Shaping a nanobody against HspQ

This site on HspQ, a heat shock protein from an Omnitrophica bacterium, mixes aromatic and aliphatic side chains with charged groups and exposed backbone. A binder has to cover the greasy parts while supplying partners for the polar groups it buries. All structures here are computed, and the effect of each replacement is inferred from a model's assessment of the interface rather than measured.

The target sequence: MNGKKVSNFKFEVGQIIFHKRYKYRGVIFDRDPACKADESWYQKNQTQPDRKQPWYHVLVHDAAHTTYVAESNLEPDDTGEPVRHPILPRIFKSFVNNRYYHQSMN

The starting nanobody: EVQLVESGGGLVQAGESLRLSCAASGSIIGPSDVGWYRQPPGKQREGVAAIYYRDITYYAESVKGRFAISKANAKNTVYLQMNSLRPEDTAVYYCKVQINPPPYWGQGTQVTVSS

Structure prediction before any mutation:
């Protein structure tokens, strides 16, 4: 790895997290150093968290949808339980020590 | 407020094809999870197909190989190509778009497949 990171991520891809406001669990499947959603999408976000922090794509536990959420809205999951989502098996191959792993993209 | 309008439903014979369209009133199809659900007569609404972030697709087992979901971001439209239709595909079909809670739903379009 070289110095290509421009921000520190609190959470990793494959990590299970808890959304503090909407009270749901999920697993991170992608992340951005800053919010990449356009302004029209952001203006509809009820919490309107700072765009200049990390934002995460989350597979929502026991749901059919995903979310795009700011780091400040998240904390680590403390249940140790797996996540269920329709596309989770297409992204992650294994679950070890409370973390999901996928085959690396080539 | 986002509005979704489905079209393309109708009455067809078994084995025929239909293409459903769902037009959105804003530029939301690209960043959203988008999908099609259906409610057969007397049954609960069930998921049919979806496109997620990075174009990961999902299909219900009953429609795999027959239905194809797609989207055209420039047109703010989601499509469902339904081939080899069967009488059990008879249902009201709903478009769903989800950026955040709550999801947005269309009003539905009827598809009737006669034997």
């Amino acid at each position: 790895m070289n110095g290509k990171k421009v921000s520190n991520f609190k959470f990793e891809v494959g990590q299970i997290i808890f959304h503090k406001r909407y009270k749901y669990r999920g697993v991170i499947f992608d992340r951005d150093p800053a919010c990449k959603a356009d302004e029209s999408w952001y203006q509809k976000n009820q919490t309107q968290p700072d765009r200049k922090q990390p934002w995460y794509h989350v597979l929502v536990h026991d749901a059919a949808h995903t979310t795009y959420v700011a780091e400040s809205n998240l904390e680590p999951d403390d249940t140790g339980e797996p996540v269920r989502h329709p596309i989770l098996p297409r992204i992650f191959k294994s679950f070890v020590n409370n973390r999901y792993y996928h085959q690396s993209m080539n | 407020e986002v509005q979704l309008v489905e079209s393309g439903g109708g009455l067809v014979q078994a084995g025929e094809s239909l293409r459903l369209s769902c037009a959105a009133s804003g530029s939301i199809i690209g960043p959203s999870d988008v999908g099609w659900y259906r409610q057969p007569p007397g049954k609960q609404r069930e998921g049919v197909a979806a496109i997620y972030y990075r174009d990961i697709t999902y299909y219900a087992e009953s429609v795999k190989g027959r239905f194809a979901i797609s989207k055209a971001n420039a047109k703010n439209t989601v499509y469902l190509q339904m081939n080899s239709l069967r009488p059990e595909d008879t249902a009201v079909y709903y478009c769903k778009v989800q950026i955040n809670p709550p999801p947005y739903w269309g009003q539905g379009t009827q598809v009737t497949v006669s034997s």

Numbering runs sequentially along each chain, not by an antibody scheme. Each variant is built on and compared with the template, the best design so far.

What does P31F + Y53H do to the starting design? Result: Predicted affinity increases, and this variant becomes the template. In CDR1, Pro31 has no steady contact, whereas Phe31 lies against target Lys36, Ala37, Trp41, His57 and Tyr68, and its backbone hydrogen-bonds to Trp41. In CDR2, His53 preserves the tyrosine's contacts with target Phe29, Asp30 and His57. Filling an aromatic patch with Phe31 is a plausible explanation, although neither replacement is tested alone.

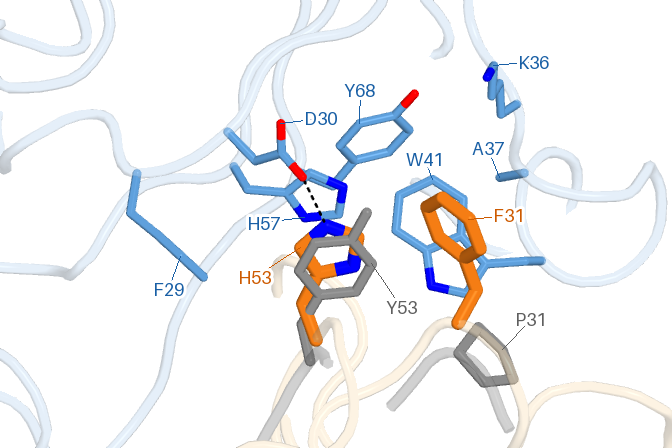
P31F + Y53H near target Phe29, Asp30, Trp41, His57 and Tyr68, with old side chains gray, new ones orange and target residues blue. Each close-up shows one of several predicted models, with close polar atoms joined by dashes; the text counts only contacts that most of the models share.

How does S27K + H53Q fare? Result: It ranks lower. CDR1 Ser27 makes a backbone hydrogen bond to target Ser40, while lysine only grazes that area. Gln53 still meets target His57 but gives up Phe29 and the hydrogen bond to Asp30. Either loss could matter.

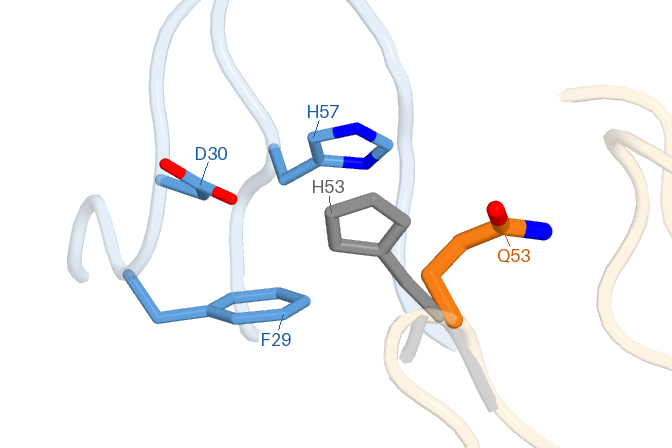
H53Q beside target Phe29, Asp30 and His57.

What happens with Y52H + N100W? Result: Predicted affinity decreases sharply. CDR2 Tyr52 hydrogen-bonds to the backbone of target Ala64 and rests against His65, Thr66, His85 and Ile87; the shorter histidine retains only Thr66 and Ile87. In CDR3, Asn100 touches target Trp41 and Thr67 and bonds to the Tyr68 backbone, whereas the bulky tryptophan lies against Tyr22 and Asn45 instead. The blame cannot be divided.

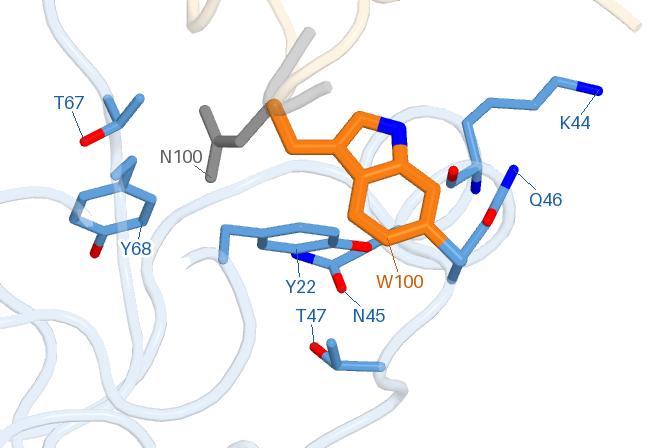
N100W among target Tyr22, Asn45, Thr67 and Tyr68.

What about N100P alone? Result: The ranking is essentially unchanged, and the template stays. Proline abandons the asparagine's packing and hydrogen bond and merely brushes target Lys44. Those contacts therefore appear dispensable.

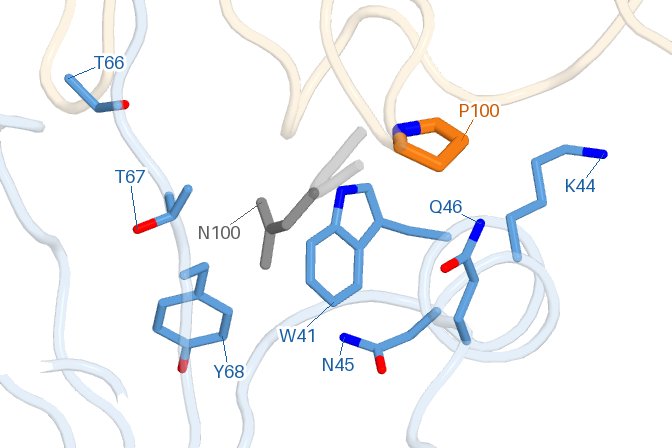
N100P near target Trp41, Lys44, Thr67 and Tyr68.

What is the effect of Y58G in CDR2? Result: It is expected to hurt. Tyr58 rests on target Pro86, a favorable pairing of rings that glycine cannot offer. Binder Phe31 also loses its backbone bond to target Trp41, so the effect may extend beyond the missing side chain.

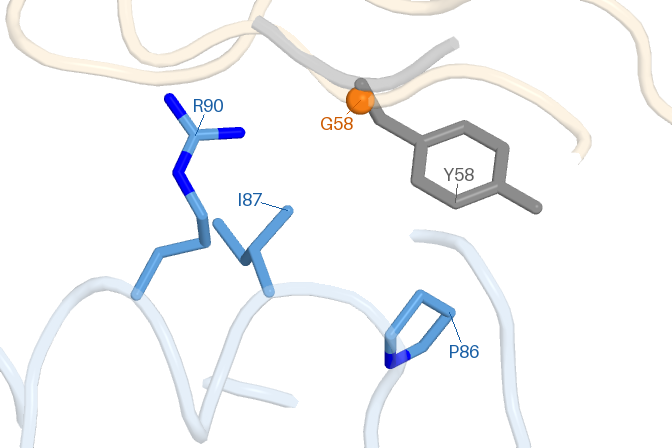
Y58G beside target Pro86, Ile87 and Arg90.

How does Y52K compare? Result: It ranks far lower. The model no longer places the nanobody with confidence, so new contacts cannot be read. A flexible, charged lysine is probably a poor substitute for a ring lying between target Thr66, His85 and Ile87.

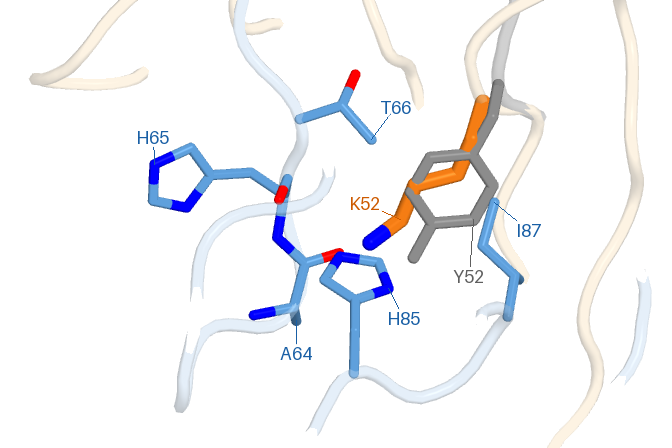
Y52K laid onto the earlier design's pose, with target Ala64, Thr66, His85 and Ile87.

What follows from D33L + Y52H? Result: Predicted affinity falls steeply, and no reliable binding arrangement emerges. In the template, CDR1 Asp33 hydrogen-bonds to both the side chain and backbone of target Thr66, which a leucine side chain cannot do. Because Tyr52 is removed too, the aspartate's own importance remains uncertain.

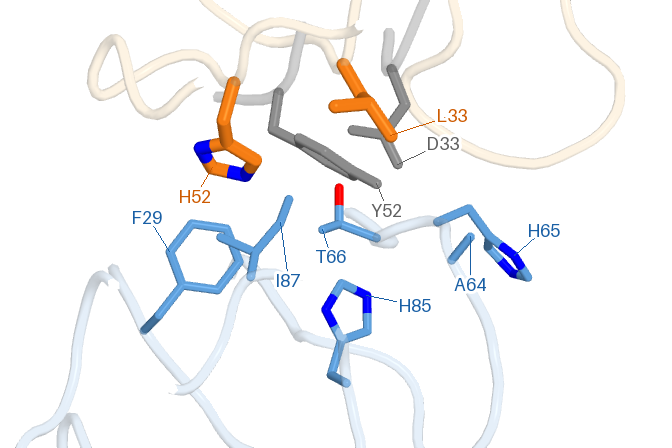
D33L + Y52H around target Ala64, Thr66, His85 and Ile87.

And Y52M? Result: This variant ranks lower. Methionine keeps nonpolar contact with target Thr66 and Ile87, but loses His65, His85 and the bond to Ala64. Binder Asn100 also trades target Trp41 and Thr67 for Lys44 and Asn45. Hydrophobicity seems to supply only part of what tyrosine provides.

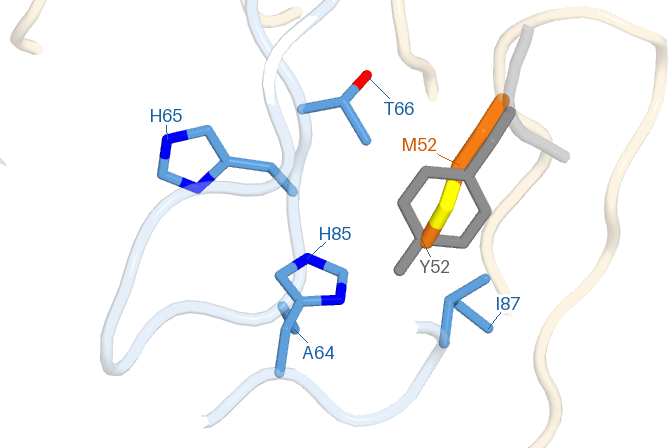
Y52M among target Ala64, His65, Thr66, His85 and Ile87.

What does V34L + P101F do? Result: Predicted affinity increases, and both replacements enter the template. CDR1 position 34 has no steady target contact before or after. In CDR3, Pro101 touches target Tyr22, while Phe101 finds no consistent partner in this model. Some contacts elsewhere disappear as well, so the contacts do not explain the gain.

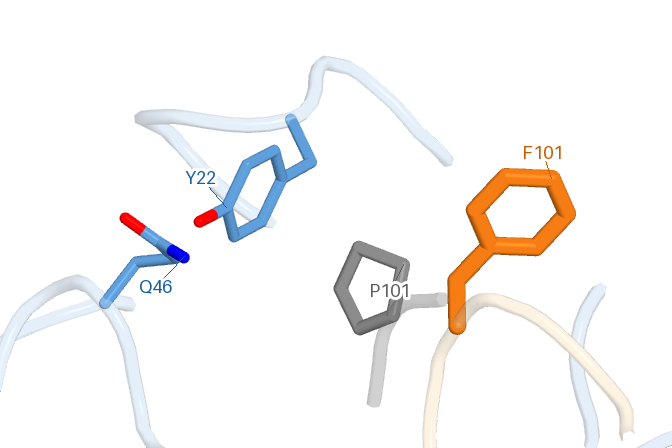
P101F near target Tyr22 and Gln46.

How does R54Y + T57K in CDR2 fare? Result: The pair is expected to hurt. Arg54 forms a salt bridge with target Asp30; tyrosine packs and hydrogen-bonds there but lacks the complementary charge. Binder Lys57 keeps the threonine's backbone bond to target Arg90, while bringing a like charge into its vicinity. Either electrostatic change could be responsible.

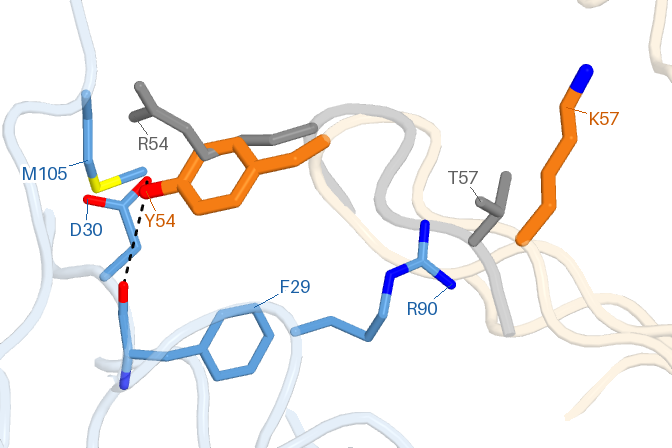
R54Y + T57K near target Phe29, Asp30 and Arg90.

What happens with F31Y + Y52R? Result: The ranking drops a long way, and the nanobody's placement becomes uncertain. Phe31, which touches target Ala37 and Tyr68 in this template, acquires a hydroxyl, while a positive charge replaces the ring that reaches target Ala64. The resemblance to Y52K suggests that arginine could be enough to cause the drop, leaving F31Y unresolved.

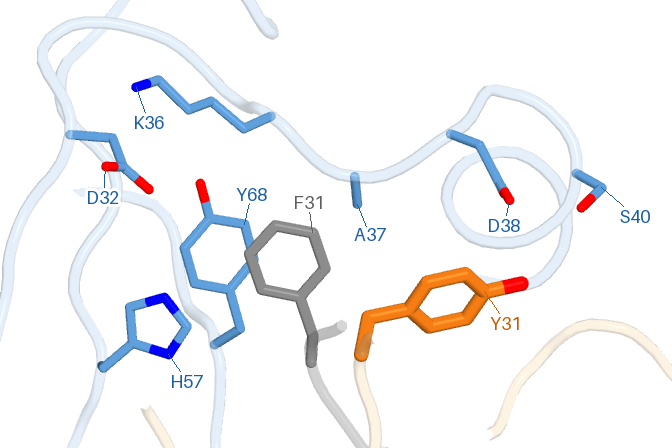
F31Y laid onto the earlier design's pose, near target Lys36, Ala37, His57 and Tyr68.

What about H53W + I56M in CDR2? Result: Predicted affinity decreases. Trp53 covers the same target residues as histidine and keeps the hydrogen bond to Asp30, but loses the one to His57. Ile56 sits against target Ile87 and Ile91, whereas methionine exchanges Ile87 for Phe29. The larger ring or the unbranched chain may fit less well.

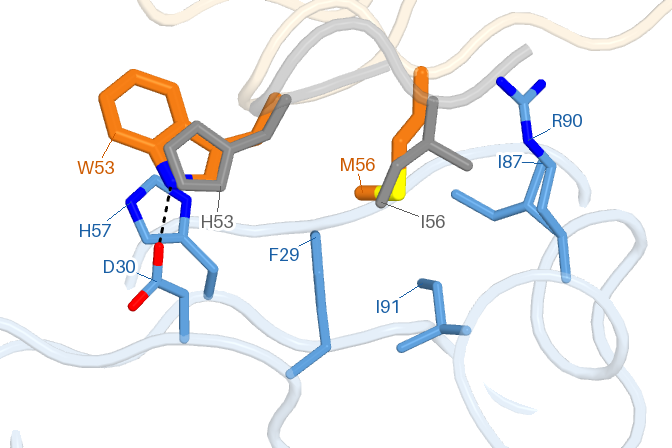
H53W + I56M against target Phe29, Asp30, His57, Ile87 and Ile91.

How does G30R + H53Y compare? Result: It ranks about level, so the template stays. CDR1 Gly30 has no steady contact, while arginine adds a salt bridge to target Asp38 and a hydrogen bond to the Lys36 backbone. Tyr53 retains the histidine's packing but not its bonds to target Asp30 and His57. The changes may cancel, or each may matter little.

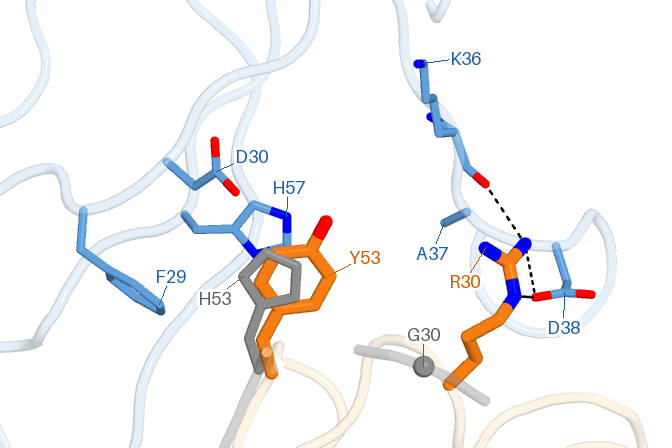
G30R + H53Y near target Asp30, Lys36, Asp38 and His57.

What is the effect of P102V in CDR3? Result: It is expected to help and joins the template. Neither proline nor valine makes steady contact with the target. Elsewhere, binder Val2 meets target Lys44, binder Asp33 touches target His65, and Phe31 regains its backbone bond to target Trp41. Releasing proline's backbone constraint may let the loops settle better.

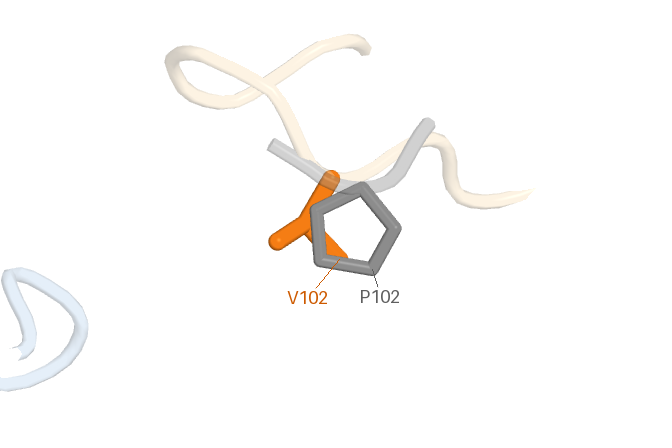
P102V, with no target residue close enough to be drawn.

What does Y52I + F101Q do? Result: It ranks lower. Ile52 touches only target Ile87, losing Thr66, His85 and the bond to Ala64. Phe101, which in the current template lies against target Tyr24, His65 and Thr67, gives way to a glutamine that meets Tyr22 instead. Both positions surrender aromatic packing.

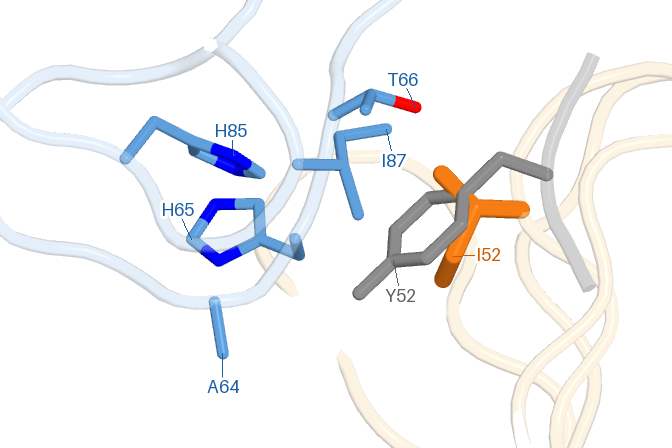
Y52I beside target Ala64, Thr66, His85 and Ile87.

And Y52I by itself? Result: Predicted affinity decreases. Isoleucine again reaches only target Ile87, probably because it is too short to span the site, and it has no hydroxyl to offer the Ala64 backbone. This replacement is thus sufficient to lower the ranking, and the cost of F101Q remains unknown.

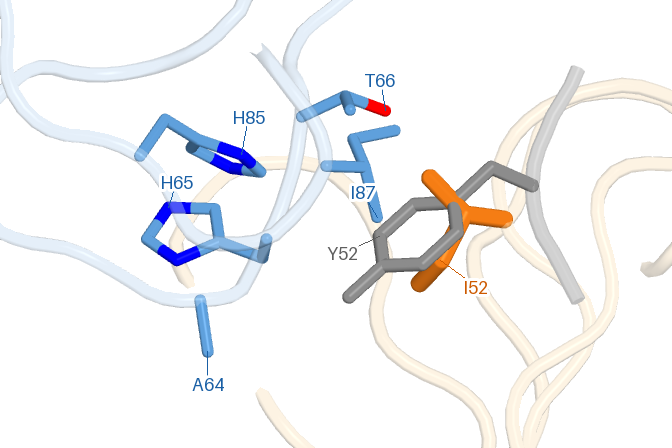
Y52I alone, with target Ala64, His65, Thr66, His85 and Ile87.

The best design carries P31F + V34L + Y53H + P101F + P102V. It ranks far above the start and has a confidently predicted interface.

Its sequence: EVQLVESGGGLVQAGESLRLSCAASGSIIGFSDLGWYRQPPGKQREGVAAIYHRDITYYAESVKGRFAISKANAKNTVYLQMNSLRPEDTAVYYCKVQINFVPYWGQGTQVTVSS

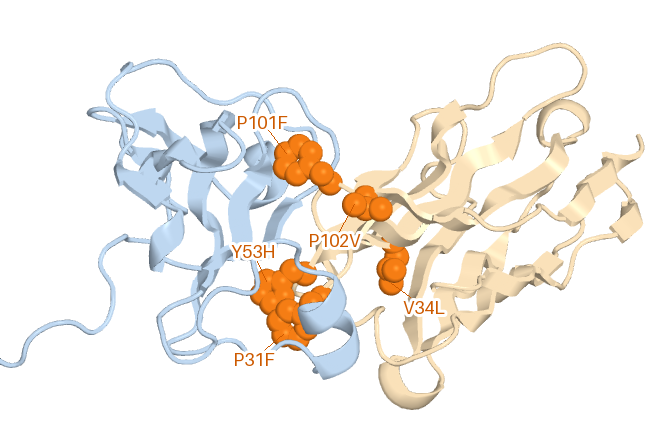
The whole final complex, with the target pale blue, the binder pale orange and side chains that differ from the start as orange spheres.

The predictions most clearly favor tyrosine at binder position 52, packing on target Thr66, His85 and Ile87 while bonding to the Ala64 backbone. They also favor keeping Tyr58 against target Pro86. Less certainly, because the evidence comes from paired replacements, they favor Phe31 in the patch around target Trp41 and Tyr68, Asp33 as a polar partner for target Thr66, and branched, nonpolar Ile56 against target Ile87 and Ile91. Beside target Asp30, they lean toward a hydrogen-bonding ring at binder position 53 and a positive charge at 54.

In CDR3, the predictions favor valine over proline at 102, accommodate phenylalanine at 101 and tolerate proline at 100. They argue against stripping the side chain from 58 and against aliphatic or, especially, positively charged replacements at 52. An added salt bridge at the edge of the site does not by itself guarantee higher predicted affinity.